Engineer: The starting design is a nanobody against an SH3 domain-containing protein from Hyphomicrobiales.

Target: MLYVFPPGTSATVIADYARPYPDPIRVRAGEAVVPDAERTRATDFLGWTWCTGPDGRCGWVPNAWMRADADGVMRMIRDFAALEHDVRRGDRAILHFSESGFVFASVRGEAAWIPDAVLELDGGRTGAGESSVRRGG

Starting nanobody: EVQLVESGGGLVQAGESLRLSCAASGSGFIIYFMGWYRQPPGKQREGVAAISHLSSTDYAESVKGRFAISKANAKNTVYLQMNSLRPEDTAVYYCKVFTLSPSYWGQGTQVTVSS

In silico complex, binder last:
């Protein structure tokens, strides 16, 4: 479920993380995506589905950001770009919003996804603590 | 590699409460979600609740308002408070830990709710 951080929320990276996909799926609202149920099940990435977009790029798409239309075609309900950060322990992040365990955040002036598991909110508190995540896929 | 220790299952009357816990231990892992699944008699395993490192939660519709998931990150431990239990909640409850790759299952704990 989407959670929007208060403006200026900052965090520190507490573990190195390298993005697994250098050129992943990028799609706009209304575009069709093709889910891969076998790959999705095999990796078991909670709240995400492995999809192929219209241009052949693949990647994990949030379950909550797509819906089947009347013909059973899965379509995006908002724009989505799957690119993730490469980060190292000690990097600073400004957090914008989160979805199913990932945070869309700015690091060194670039915005991309990062797992919330590698972040610690500055000040040592659970400032975003209560979750508004309501549904997974 | 991750090892899971589950506890808290049992037999209770409808309307009563139980609290499940699951502690993850091991080395070389980063946990991004911890959660609970259940398998009712004769049915497929289904998701119940999950919580992320920064405390994003997700609940099945059938348990919203009755079950509460929480965690102690320093102990890599997740808890499921199950209130107002119903006979339909009877199932084997499995802890699941999602690392960045792979995920790990507990061995399961039986919860039986008699009418």
């Amino acid at each position: 479920m989407l959670y929007v951080f208060p403006p200026g929320t900052s965090a520190t990276v507490i573990a190195d993380y390298a993005r697994p996909y250098p050129d992943p799926i990028r799609v706009r609202a209304g575009e069709a995506v093709v889910p891969d149920a076998e790959r999705t099940r095999a990796t078991d990435f909670l709240g995400w589905t492995w999809c192929t977009g219209p241009d052949g790029r693949c990647g994990w798409v949030p379950n909550a950001w797509m819906r089947a239309d009347a013909d059973g075609v899965m379509r995006m309900i908002r724009d989505f770009a799957a690119l993730e950060h490469d980060v190292r322990r000690g990097d600073r992040a400004i957090l914008h919003f989160s979805e199913s365990g990932f945070v869309f955040a700015s690091v060194r002036g670039e915005a991309a996804w990062i797992p919330d598991a590698v972040l610690e909110l500055d000040g040592g508190r659970t400032g975003a603590g209560e979750s508004s995540v309501r549904r997974g896929g | 590699e991750v090892q899971l220790v589950e506890s808290g299952g049992g037999l209770v009357q409808a309307g009563e409460s139980l609290r499940l816990s699951c502690a993850a231990s091991g080395s070389g892992f980063i946990i991004y979600f911890m959660g609970w699944y259940r398998q009712p008699p004769g049915k497929q395993r289904e998701g119940v609740a999950a919580i992320s490192h920064l405390s994003s939660t997700d609940y099945a519709e059938s348990v919203k308002g009755r079950f509460a998931i929480s965690k102690a990150n320093a102990k890599n431990t997740v808890y499921l408070q199950m209130n107002s239990l119903r006979p339909e909640d009877t199932a084997v409850y499995y802890c699941k830990v999602f690392t960045l790759s792979p995920s790990y299952w507990g061995q399961g704990t039986q919860v039986t709710v008699s009418s």

How does it sit?

Analyst: Structures and outcomes here are all computed, so any change in binding is a prediction rather than a measurement. Numbering is sequential along each chain, not by an antibody scheme.

In CDR2, Ser52 and the Leu54 backbone hydrogen-bond to target Asp116, while His53 rests on target Asp116 and Ala117 and bonds to the Leu119 backbone. In CDR1, Ile30 meets target Ala117, Tyr32 meets Phe45, and Phe33 covers Ser100 and Gly101. From CDR3, Lys96 forms a salt bridge with target Asp44.

Engineer: What does T57A do in CDR2?

Analyst: It is predicted to destabilize the complex. Binder Thr57 has no lasting hold on the target, yet with alanine the model cannot place the nanobody reliably. The contacts don't explain why.

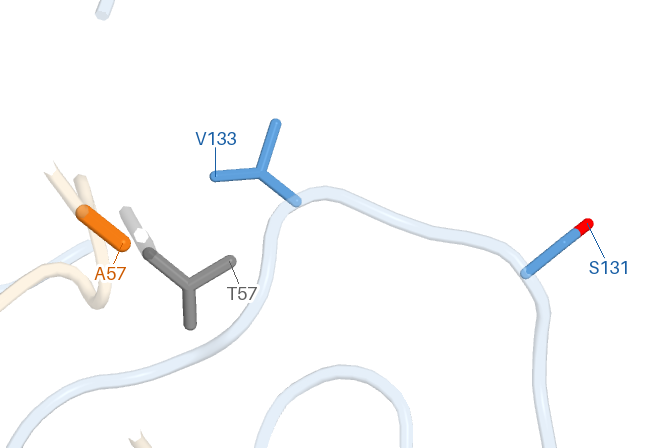
T57A near target Ser131 and Val133, with the old side chain gray, the new one orange and target residues blue. The close-ups each come from a single predicted structure, whose polar contacts are dashed; a bond that most other predictions lack is treated as absent in the text.

Engineer: And S52G, in the same loop?

Analyst: That replacement is expected to hurt. Glycine lacks the hydroxyl that bonds to target Asp116, and the binding position becomes uncertain. Losing that bond and loosening the loop may both contribute.

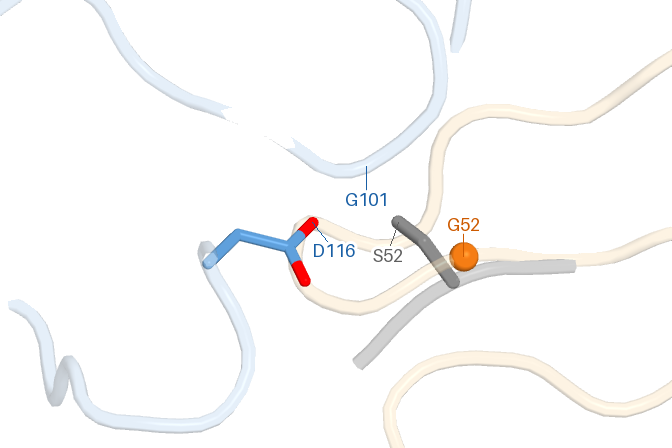
S52G laid onto the earlier design's pose, with target Gly101 and Asp116.

Engineer: What about L100I in CDR3?

Analyst: It is less likely to bind, by the model, so the starting design remains the current lead. Binder Leu100 only grazes target Tyr17, and the isoleucine variant finds no dependable placement. So faint a contact hardly accounts for that.

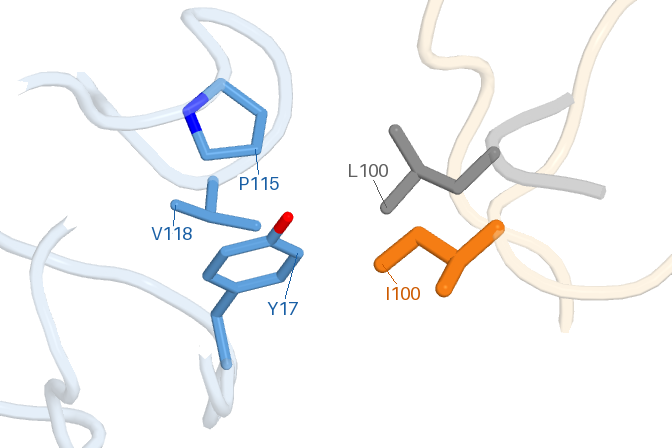
L100I beside target Tyr17, Pro115 and Val118.

Engineer: How do L54F, S56N and F98R fare together?

Analyst: This variant is predicted to bind far more tightly and becomes the current lead. Binder Phe54 keeps the backbone bond to target Asp116 and extends to Phe5, Val103, Leu119 and Leu121, a hydrophobic patch suited to an aromatic ring. Where Ser56 merely brushed target Ser98, Asn56 hydrogen-bonds to it and to the backbone of Ser100 and Gly101. Arg98, like the phenylalanine before it, makes only light contact around target Asp44.

The nanobody also shifts, bringing its Tyr32 against target Tyr17, Phe33 against Phe102, and Ala50 against Leu46. No one replacement can take the credit.

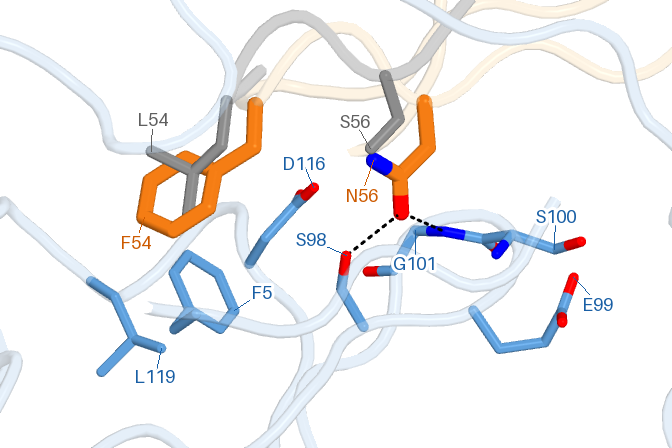
L54F and S56N with target Phe5, Ser98, Ser100, Gly101, Asp116 and Leu119.

Engineer: What happens with D58L in CDR2?

Analyst: It is predicted to stabilize the complex and joins the current lead. Binder Asp58 hydrogen-bonds to target Ser100 but sits near Glu99, another negative charge. Leucine gives up that bond and lies against target Leu46 and Ser100. Relief from repulsion and a nonpolar partner for Leu46 probably outweigh the losses, which include binder Ala50's contact with Leu46.

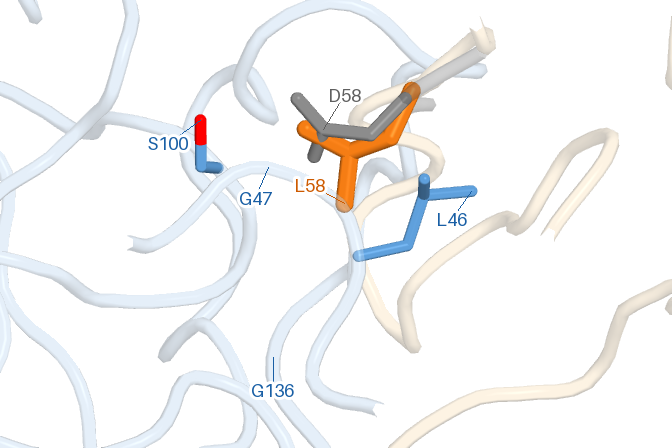
D58L beside target Leu46, Gly47 and Ser100.

Engineer: Suppose the replacements are Y32A, F54L and R98F.

Analyst: The set is expected to hurt. Binder Tyr32 lies against target Tyr17, Pro115 and Ala117, whereas alanine just skims Asp116 and Ala117. Leu54 holds target Asp116 but loses the hydrophobic patch. Phe98 makes firmer contact with target Phe45, and the shifted nanobody gains hydrogen bonds elsewhere, but these apparently cannot offset the lost packing.

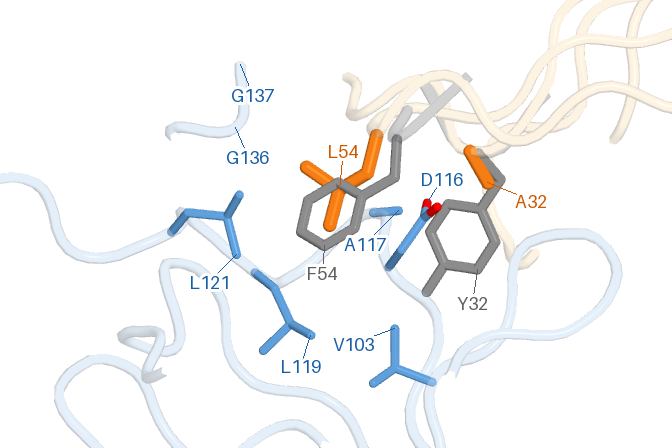
F54L and Y32A with target Val103, Asp116, Ala117, Leu119 and Leu121.

Engineer: How about A50H, H53W and N56L?

Analyst: They are predicted to destabilize the complex greatly. The model settles on no trustworthy arrangement. Binder Ala50, in faint contact with target Leu46, and His53, bonded to Asp116 and Leu119, both grow bulkier, while Leu56 lacks the amide that bonds to the target backbone. Crowding and lost hydrogen bonds are plausible causes, but cannot be separated.

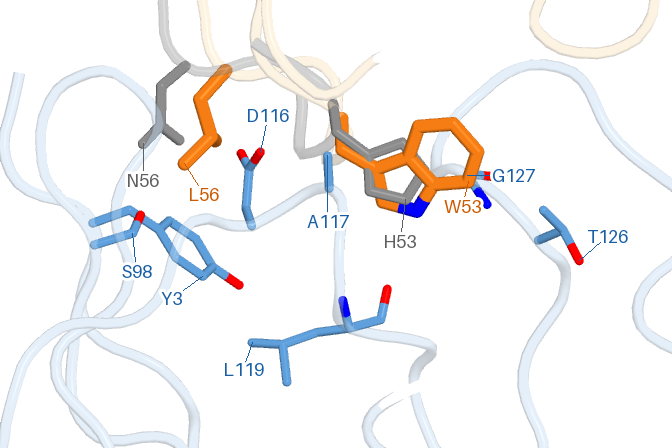
H53W and N56L near target Ser98, Asp116, Ala117 and Leu119.

Engineer: What does F54T do?

Analyst: It is far less likely to bind, by the model, and its placement becomes unreliable. Threonine is short and polar, so it presumably cannot cover the target patch from Phe5 to Leu121. This replacement comes alone, giving direct evidence that the binder's ring matters.

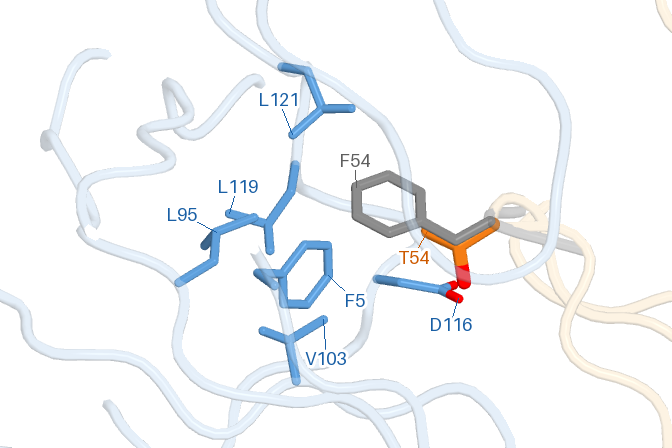
F54T laid onto the earlier design's pose, with target Phe5, Leu95, Val103, Asp116, Leu119 and Leu121.

Engineer: And I31N, Y32F and N56L?

Analyst: That variant is predicted to bind much more weakly. Binder Asn31, like isoleucine, only brushes target Ala117. As the nanobody shifts, Phe32 keeps target Pro115 and Ala117 and trades Tyr17 for Phe102, while Phe54 picks up Leu95. Leu56 loses the bonds to the target's Ser100 and Gly101 backbone, making it a likely contributor, though it isn't isolated.

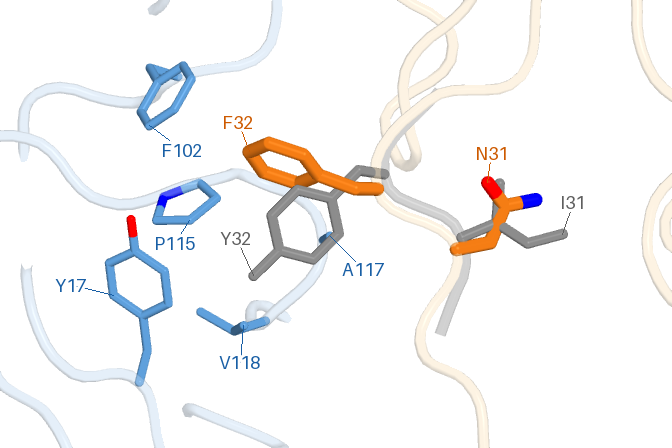
Y32F and I31N with target Tyr17, Phe102, Pro115 and Ala117.

Engineer: What about N56W alone?

Analyst: It is expected to hurt. Tryptophan spreads over target Met1, Leu2 and Ser98 through Gly101, but forms none of asparagine's backbone bonds, and binder Phe33 loses target Ser100. Well-placed hydrogen bonds seem worth more here than extra surface.

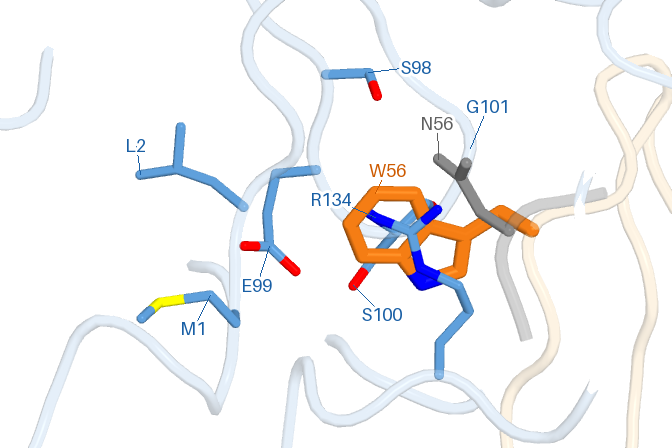
N56W with target Met1, Leu2, Ser98, Glu99, Ser100 and Gly101.

Engineer: How does Y32H fare in CDR1?

Analyst: It is predicted to bind more tightly and becomes the current lead. Histidine keeps target Pro115 and Ala117, exchanges Tyr17 for Phe102, and hydrogen-bonds to the Gly101 backbone. Binder Leu100 now settles against target Pro115 and Val118, and Asn56 regains its bond to Ser98. A compact ring that can both pack and hydrogen-bond appears to suit this spot.

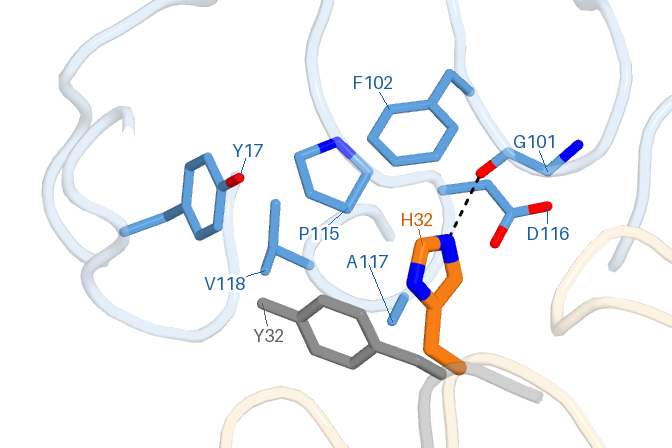
Y32H among target Tyr17, Gly101, Phe102, Pro115 and Ala117.

Engineer: What do I51G, H53G and S55N do in CDR2?

Analyst: They are expected to hurt badly. Binder position 51 has no persistent target contact either way, and position 55 just swaps a glancing contact with target Glu130 for one with Arg135. Gly53 keeps the backbone bond to target Asp116 but loses histidine's packing and its bond to Leu119.

Binder Phe54 also loses its bond to target Asp116, and Asn56 those to Ser98 and Ser100, despite new bonds from Asn56 to Asp116 and Lys96 to Thr43. The glycines may leave the loop too flexible to hold its shape.

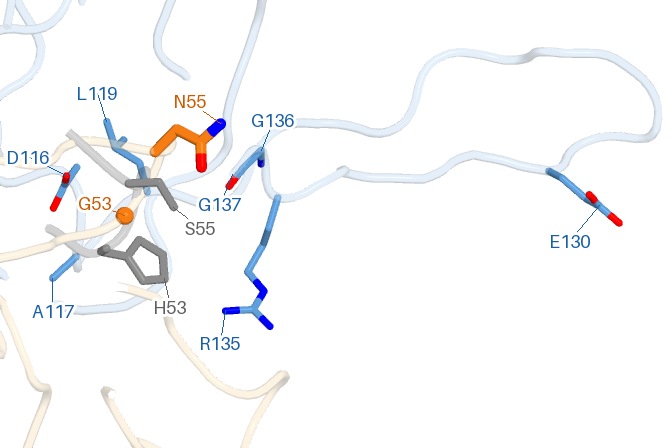
H53G and S55N with target Asp116, Ala117, Leu119, Glu130 and Arg135.

Engineer: And L100Y?

Analyst: It is predicted to destabilize the complex. Tyrosine keeps leucine's contacts with target Pro115, Ala117 and Val118 and adds Tyr17, but the salt bridge from binder Arg45 to target Asp44 disappears. The larger ring may nudge the nanobody enough to break it.

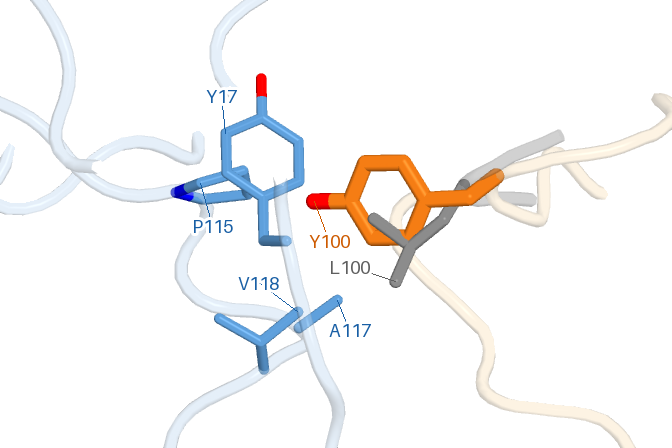
L100Y with target Tyr17, Pro115, Ala117 and Val118.

Engineer: How do F33Y, N56D and L58V compare with the current lead?

Analyst: The variant is less likely to bind, by the model. Binder Tyr33 adds a bond to the target's Ser100 backbone, and Val58 keeps Leu46 and Ser100 while adding Gly47. Asp56 preserves asparagine's bonds and pairs with target Arg135, but brings negative charge close to Asp116. Binder Arg45 also loses its salt bridge to target Asp44. Those electrostatic costs may outweigh the gains.

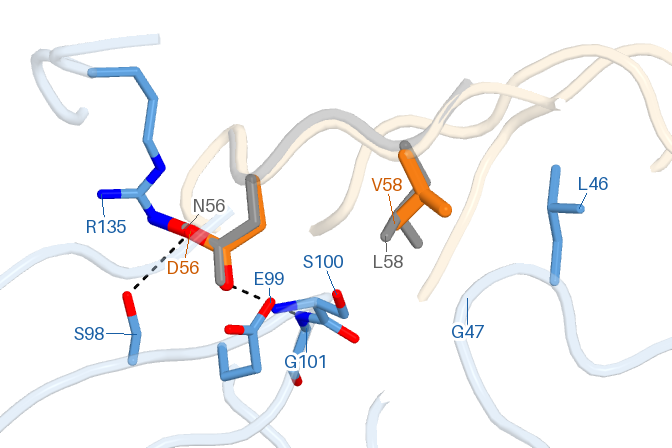
N56D and L58V with target Leu46, Gly47, Ser98, Ser100, Gly101 and Arg135.

Engineer: What about R98F alone?

Analyst: It is predicted to bind more weakly. Binder Arg98 rests against target Phe45, whereas phenylalanine only grazes Asp44, and binder Lys96 loses its bond to the Asp44 backbone. Arginine's reach, and perhaps its positive charge beside that acidic loop, seem useful.

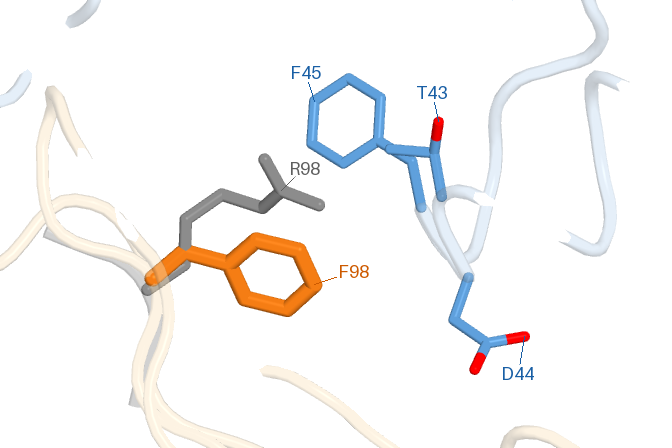
R98F with target Thr43, Asp44 and Phe45.

Engineer: Which design comes out best overall?

Analyst: The one carrying Y32H, L54F, S56N, D58L and F98R. It is predicted to bind far more tightly than the start, with a confidently modelled interface.

Final nanobody: EVQLVESGGGLVQAGESLRLSCAASGSGFIIHFMGWYRQPPGKQREGVAAISHFSNTLYAESVKGRFAISKANAKNTVYLQMNSLRPEDTAVYYCKVRTLSPSYWGQGTQVTVSS

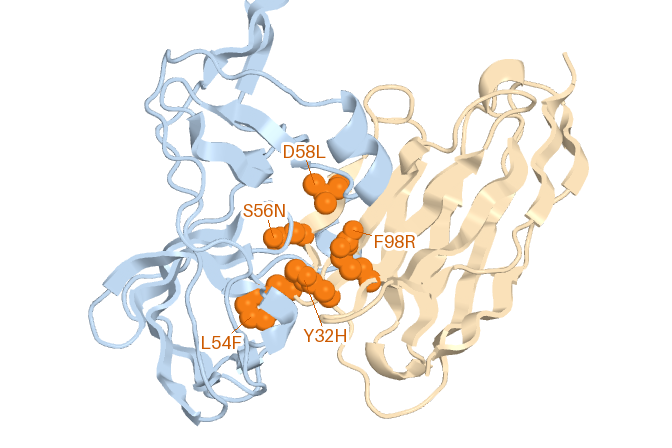
The whole final complex, with the target pale blue, the binder pale orange and side chains that differ from the start as orange spheres.

Engineer: So what does this target want from a binder?

Analyst: The predictions favor an aromatic ring at binder position 54, covering target Phe5, Val103, Leu119 and Leu121, with Ser52 and His53 holding Asp116 beside it. They favor compact hydrogen-bonding side chains, Asn56 and His32, for the target backbone around Ser100 and Gly101. Leucine suits binder position 58, against target Leu46, and position 100, against Pro115 and Val118. The target's Asp44 and Phe45 loop is met by binder Arg98 and Lys96, along with framework Tyr37 and Arg45.

They disfavor shrinking binder Phe54, hydrophobic side chains at 56, acidic ones near target Glu99 and possibly Asp116, and glycine replacements in CDR2. Extra contact alone is a poor guide, since Trp56 and Tyr100 both touch more of the target yet are predicted to bind more weakly.